Side-chain substitutions in a minibinder against an AsnC-type protein

The target is a bacterial HTH asnC-type domain-containing protein. Its site consists of a helix and neighbouring strand and loop residues, which a 92-residue helical minibinder faces mainly with its first helix. All structures and binding effects described here are computed predictions, not measurements.

Target sequence: MSAIDEFDARILRQLEMSGRMSWAELSSEVHLSPTAVADRVRRMEREGIIRRYRADVDPAAYGRTTRAVIEVGLIAGAHAEEFEERLRTRAEIAFAAYVTGSSDYSLQCDCEGSDGLDALVRWLRADPAVARTETRFILRVVREGADKC

Starting binder sequence: NAIEHLGRELVKLLKIIAREAVDYLDEESFKKTYKAFKDQFAELADKYADKKEAERVKKEFNKNMKKVEKQFKKDFKKEEKRRARESGGNHN

This is the structural model for those sequences.
């Protein structure tokens, strides 16, 4: 079932907290040689267990301070794959998922003020596949990210 | 100033909700958002502005919120009537 062992799991937890840890730092935290750590990290990268490294950037740095969840319903018979490709063209859409329930998609969006969100909502509502949108403004974030310790 | 900017942004955000609420005849979604924005703005204005400035910005904000509510009620009634004609069909 699991493609990882206990040492792999320890390495992953450290990298989730700090993606810039050196082999020496990881080595000391997980009690393996730097060579063993490097070999395990490279294997996990090859196998897709580690998918990528990226900065966790506050969207406000780009002026994207207006956050919302947008529920989207498609018209009957709509071409979902084409709609999904159009969604991928918008940088404001930080997360998009095909979901169960009364909506077909749930989007999490970070927009440049209310004007940015309005433009995104209008763009969605103009899409030929879209029957409805329901926009919910995020008033407060209670939990976010991988900081679970 | 930052509190005035927040007020303008909340009014614009309410307009987005109003448009969707009319399309789906969801008056409660609009009312809930309206109340939440009024309460949140009043709290922040009182907390981060002096008494005179807080009174001024709340008055301007409430004026603009009322404009959106008035337009919403008008649009909502129009949509209700449109859908009643579609479902009834007996008028003509």
């Amino acid at each position: 079932m699991s493609a990882i062992d206990e040492f792999d799991a320890r390495i992953l937890r450290q990298l989730e907290m700090s993606g810039r840890m050196s082999w020496a730092e990881l080595s000391s935290e997980v009690h393996l040689s730097p060579t063993a750590v490097a070999d395990r990290v490279r294997r996990m990268e090859r196998e897709g267990i580690i998918r990528r490294y990226r900065a966790d950037v506050d969207p406000a740095a780009y002026g994207r301070t207006t956050r919302a969840v947008i529920e989207v319903g498609l018209i009957a018979g709509a071409h979902a794959e084409e709609f999904e490709e159009r969604l991928r063209t918008r940088a404001e859409i930080a997360f998009a998922a095909y979901v169960t329930g009364s909506s077909d998609y749930s989007l999490q969006c970070d927009c440049e003020g209310s004007d940015g969100l309005d433009a995104l909502v209008r763009w969605l509502r103009a899409d030929p596949a879209v029957a409805r949108t329901e926009t919910r403004f995020i008033l407060r974030v209670v939990r976010e990210g991988a900081d679970k310790c | 100033n930052a509190i005035e900017h927040l007020g303008r942004e909340l009014v614009k955000l309410l307009k987005i909700i109003a448009r969707e609420a009319v399309d789906y005849l969801d008056e409660e979604s609009f009312k809930k958002t309206y109340k939440a924005f009024k309460d949140q703005f009043a709290e922040l204005a009182d907390k981060y502005a002096d008494k005179k400035e807080a009174e001024r910005v709340k008055k301007e904000f409430n004026k603009n919120m009322k404009k959106v509510e008035k337009q919403f009620k008008k649009d909502f009634k129009k949509e209700e009537k449109r859908r009643a004609r579609e479902s009834g069909g007996n008028h003509n």

Each round makes substitutions in the parent, meaning the best design so far. Target residues are labelled as such, and all others belong to the binder.

1. Which predicted bin does D23Y fall into: stronger binder, weaker binder, or no change? Result: Weaker binder. In the parent, D23 on helix 1 forms a salt bridge with target R125. With tyrosine there, the binder cannot be placed reliably. The substitution removes a charge and adds a large ring, which may be hard to accommodate. The parent stays.

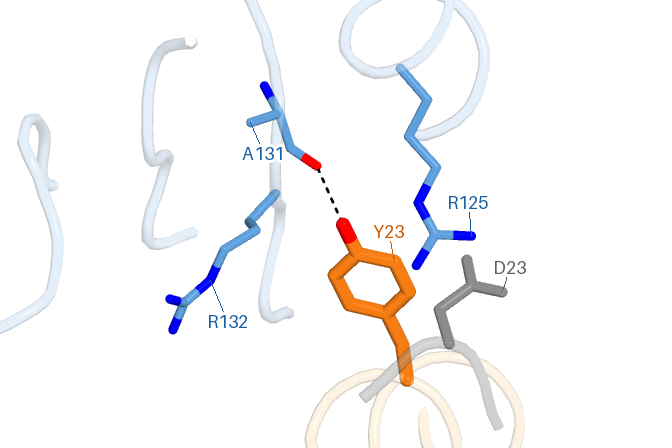
D23Y near target R125, A131 and R132, with the old side chain gray, the new one orange and target residues blue. In every panel, a dashed line is a polar contact in that particular model; some don't hold up in repeat predictions, and the text doesn't count them.

2. How should D23A rank against the parent in predicted binding? Result: Level with it. Alanine gives up the salt bridge and only grazes target R125. The bridge therefore seems dispensable, which suggests that tyrosine's bulk, more than the missing charge, caused the loss in round 1. D23 is retained.

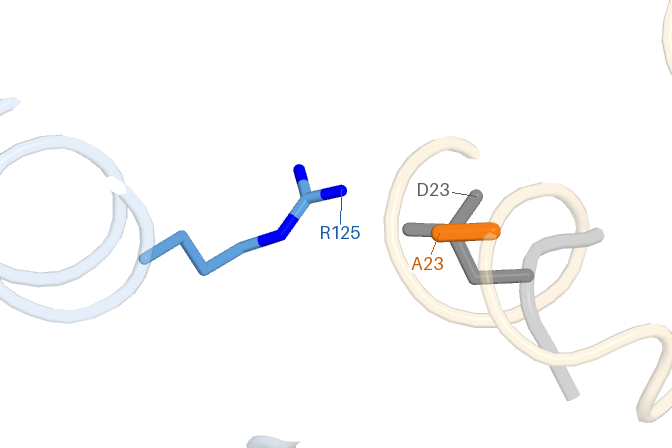
D23A beside target R125.

3. Is R19V expected to lose or gain affinity relative to the parent? Result: Neither gain nor loss. R19 on helix 1 forms a salt bridge with target D118 but also lies near the positive target residues R122 and R125. Valine makes only glancing contact with target R125. Attraction and repulsion disappear together and may roughly cancel. The parent is unchanged.

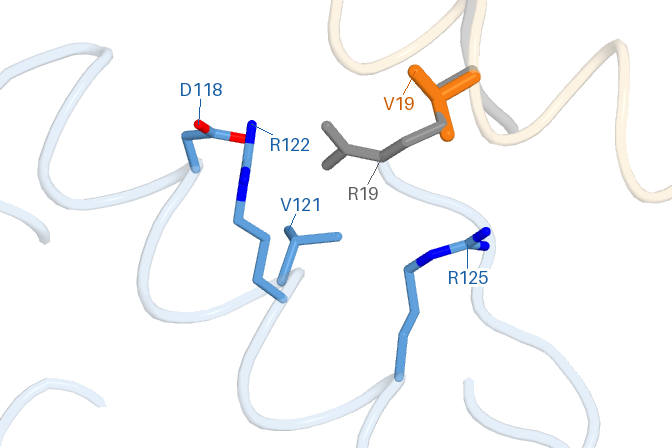
R19V with target D118, V121, R122 and R125.

4. Would R19F help or hurt the modelled interaction with the target? Result: Neither, really. Phenylalanine trades arginine's mixed charge interactions for packing against target R125, while I16 and I17 lose their contact with target F137. Position 19 appears to tolerate quite different side chains without rewarding a larger hydrophobic one. R19 stays.

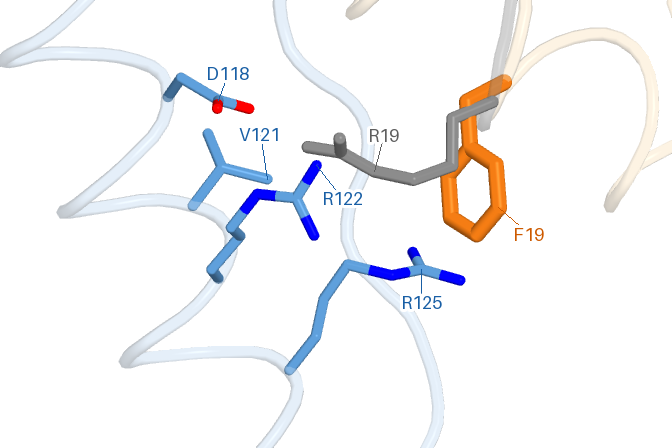
R19F with target D118, V121, R122 and R125.

5. Does K12G sort as a predicted stronger binder, a weaker binder, or no change? Result: No change. K12 on helix 1 rests against target S114 and pairs with the negative target D115. Glycine has no side chain and scarcely reaches target S114. This salt bridge also seems to add little, as is common for charge pairs that compete with water. K12 is kept.

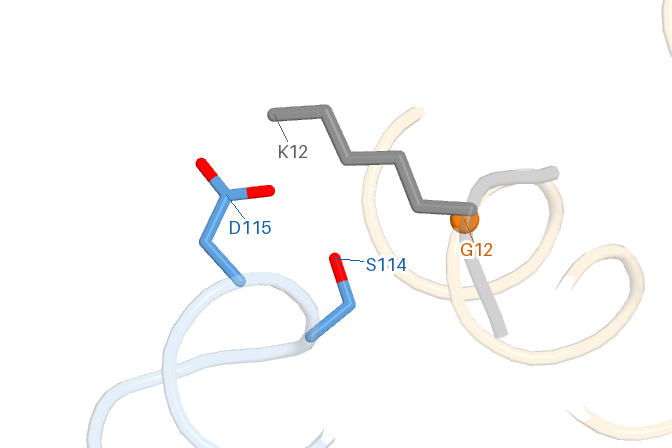
K12G beside target S114 and D115.

6. Where should Y24N rank against the parent in computed binding? Result: Above it. Y24, near the end of helix 1, packs against target R132 and T133 and hydrogen-bonds to the latter's backbone. Asparagine keeps that bond without the ring. Elsewhere, L13 gains contact with target T66, while I16 and I17 lose theirs with target F137. A compact polar group may let the helix settle more favorably. Y24N is carried forward.

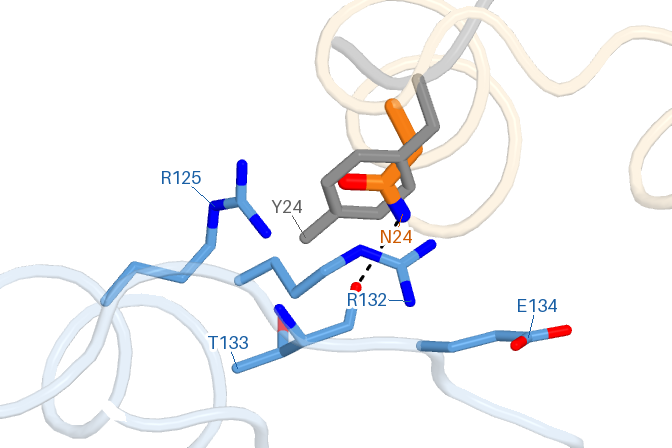
Y24N with target R125, R132, T133 and E134.

7. Could you tell whether E9L/E20S loses or gains predicted affinity? Result: It loses a great deal. Both positions are on helix 1. E9 hydrogen-bonds to the side chain and backbone of target S114. E20 lies along target T133, E134 and T135, hydrogen-bonding to both threonines and to the backbone of target T135. The variant has no dependable bound arrangement. Leucine's side chain cannot hydrogen-bond and serine has little reach, so either could be responsible. Neither is kept.

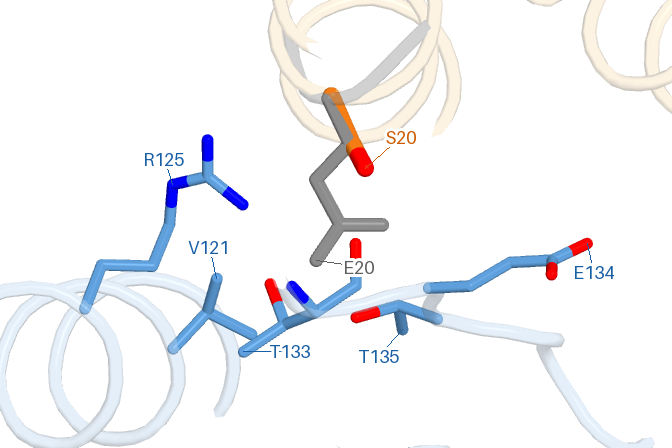
E20S, with the variant laid onto the parent's pose, near target T133, E134 and T135.

8. Would E20T be expected to help or hurt the interaction? Result: Hurt, severely. The model no longer settles on a binding position. Threonine can hydrogen-bond, but it is short, uncharged and less suited to a helix, so it probably cannot reproduce glutamate's bonds to target T133 and T135. A change at position 20 alone is thus enough for a large loss, leaving E9's importance unresolved. E20 stays.

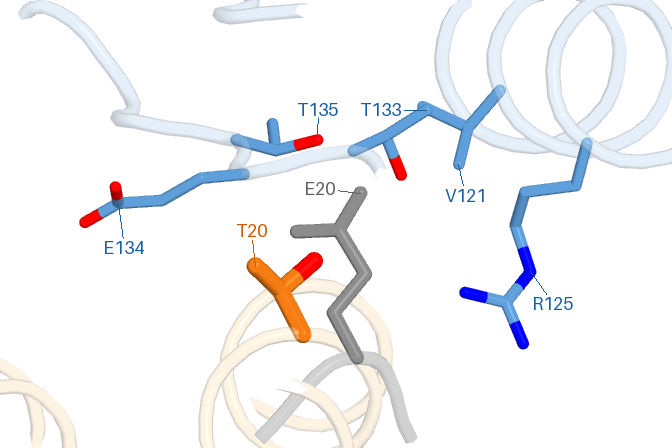
E20T with target V121, R125, T133, E134 and T135.

9. Into which predicted bin does I16N go: stronger, weaker, or unchanged? Result: Much weaker. I16 on helix 1 sits against L117, D118 and V121 of the target helix. The asparagine variant yields no trustworthy complex. A polar amide is probably a poor partner for this largely hydrophobic patch, where it would shed water with little compensation. The parent stands.

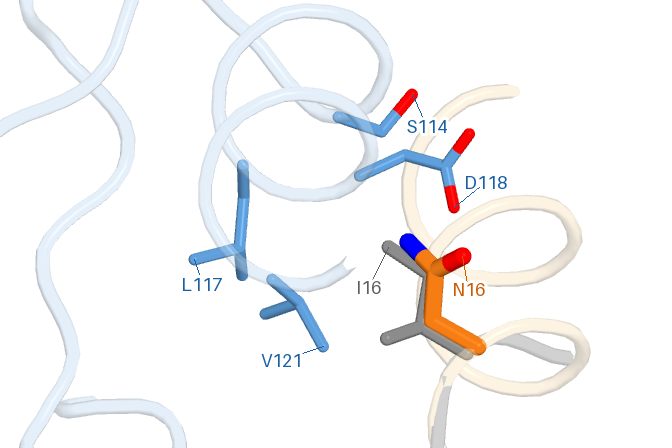
I16N with target S114, L117, D118 and V121.

10. How should Q40Y/L44M rank against the parent in modelled binding? Result: Above it. Both positions lie on helix 2. Q40 only brushes target L139 and R140, whereas tyrosine packs against target L139. Position 44 has no lasting target contact as leucine or methionine, and L13 loses its contact with target T66. A ring meeting a hydrophobic side chain is a plausible source of the gain, but neither substitution is tested alone. Both are carried forward.

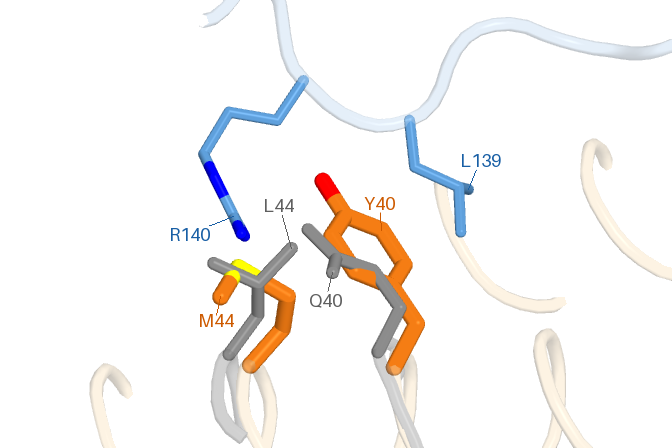
Q40Y/L44M with target L139 and R140.

11. Is E20K predicted to lose or gain affinity relative to the parent? Result: It loses affinity, by a wide margin. Lysine replaces the carboxylate that bonds to target T133 and T135, and the binder's placement becomes uncertain. Lysine has length, but its positive tip donates hydrogen bonds where glutamate accepts them, which likely mismatches this strand. E20 is retained.

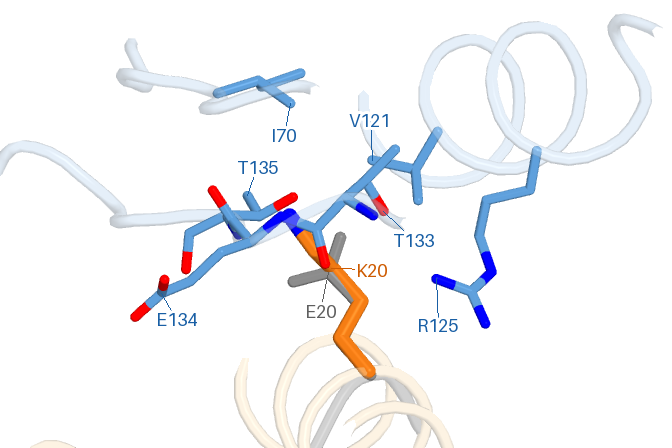
E20K, with the variant laid onto the parent's pose, near target R125, T133, E134 and T135.

12. Would K12R/N24D help or hurt the computed interaction? Result: Hurt. R12 loses lysine's salt bridge to target D115 and hardly meets target S114. N24, which in this parent packs against target R132 and bonds to the backbone of target T133, becomes an aspartate that pairs with target R125 instead. D23 also stops packing against that arginine. Since position 12 tolerated glycine, suspicion falls on N24D and the lost backbone bond, though the pair does not prove it. Neither is kept.

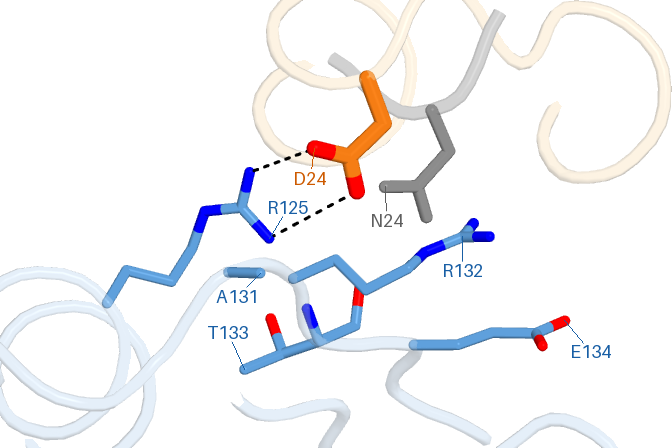
N24D with target R125, R132, T133 and E134.

13. Is I17A predicted to be a stronger binder, a weaker binder, or no different? Result: Stronger binder. I17 on helix 1 only skims target T135, while alanine packs against target F137. I16 and T33 also gain contact with that ring, and L13 regains target T66. Removing a branched side chain apparently lets the surrounding binder surface fit more closely around the ring. I17A is carried forward.

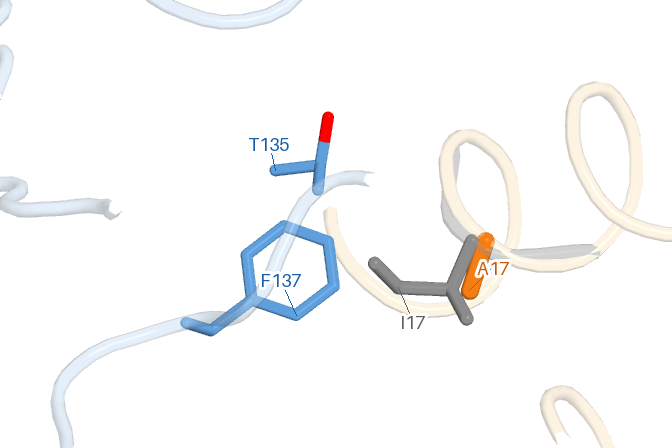
I17A beside target T135 and F137.

14. How should E20K rank in predicted binding against this new parent? Result: Far below it. Glutamate still bonds to target T133 and T135 in the parent, and the lysine variant again cannot be positioned with confidence. The added packing around target F137 seems unable to make up for the change. The parent stays.

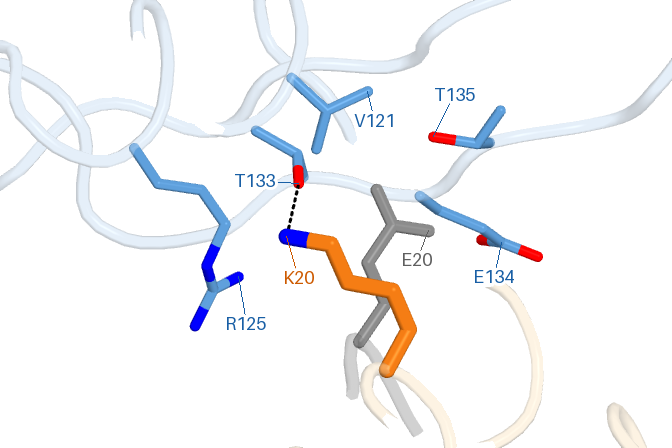
E20K with target V121, R125, T133, E134 and T135.

15. Could you say whether R19L/E20Q loses or gains modelled affinity? Result: It loses heavily. L19 gives up arginine's contacts with target D118 and R122 and finds no stable replacement. Q20 still packs against target E134 and T135 and bonds to the latter's backbone, but the bonds to the threonine side chains vanish. I16 also loses target V121. Given the earlier tolerance at position 19, exchanging the carboxylate for an amide is the likelier cause, though it is not isolated. Neither substitution is kept.

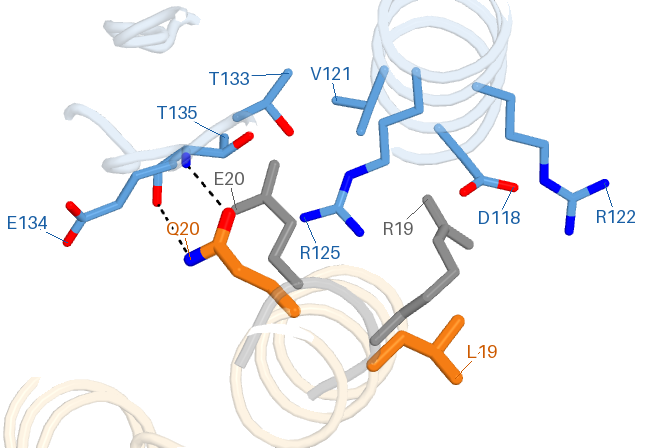
R19L/E20Q with target D118, R122, R125, T133 and T135.

16. Would E20D help or hurt the predicted interaction? Result: Hurt. Aspartate keeps hydrogen bonds to the side chain and backbone of target T135 and adds a salt bridge with target R125, but no longer engages target T133. I16 loses target V121, and N24 loses target R132. The drop is milder than with the other replacements here, suggesting that the carboxylate matters and that glutamate's extra length places it better. E20 stays.

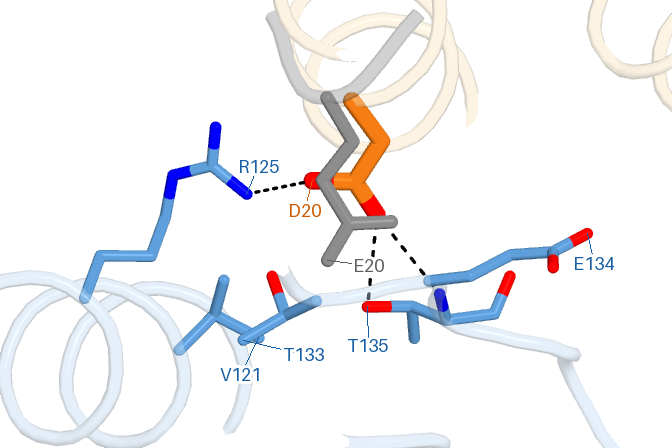
E20D with target V121, R125, T133, E134 and T135.

17. Which predicted bin suits R56K: stronger binder, weaker binder, or no change? Result: No change. Position 56 is on helix 3, and neither arginine nor lysine makes sustained contact with the target. An exchange that preserves charge away from the interface presumably disturbs little. The parent is kept.

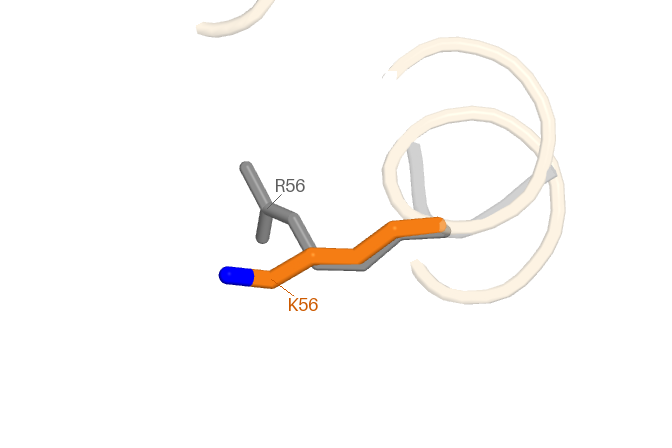
R56K, with no target residue close enough to be drawn.

18. How should L13F/Y48N rank against the parent in computed binding? Result: Below it. L13 on helix 1 packs against target T66, S114 and F137. Phenylalanine keeps these partners and adds target L117. Position 48 on helix 2 has no persistent target contact before or after. The contacts do not explain the loss. The larger ring might crowd the interface, or removing Y48 might unsettle the binder's fold. Neither substitution is kept.

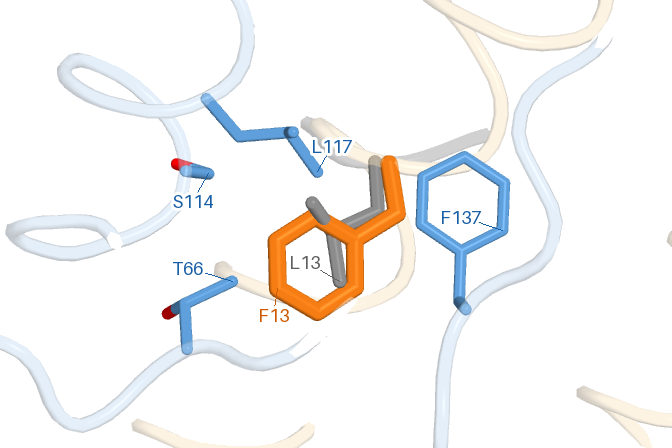
L13F with target T66, S114, L117 and F137.

The best design is the parent established in round 13. It carries I17A/Y24N/Q40Y/L44M, ranks far above the start in predicted binding, and has a confidently modelled interface.

Final binder sequence: NAIEHLGRELVKLLKIAAREAVDNLDEESFKKTYKAFKDYFAEMADKYADKKEAERVKKEFNKNMKKVEKQFKKDFKKEEKRRARESGGNHN

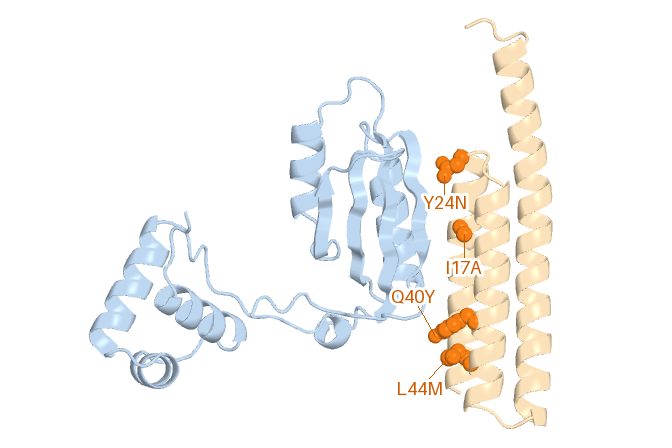
The whole final complex, with the target pale blue, the binder pale orange and the side chains that differ from the start as orange spheres.

For this target, the predictions favor a binder helix anchored by E20 and I16. Position 20 calls for a carboxylate with glutamate's reach to target T133 and T135, and every variant with a shorter, neutral or positive residue there ranks lower. Position 16 appears to need a hydrophobic side chain against target L117 and V121, so a polar amide is best avoided there.

Around these anchors, the predictions favor a small residue at 17, with L13, I16, T33 and F37 joining it around target F137, and asparagine at 24 to meet the backbone of target T133. Tyrosine at 40, against target L139, is favored together with methionine at 44. The salt bridges from positions 12, 19 and 23 each seem dispensable when removed singly, but tyrosine at 23 is disfavored, as are the pairs K12R/N24D and L13F/Y48N. Overall, predicted binding appears to depend more on close fit and well-placed hydrogen bonds than on added bulk or extra charge pairs.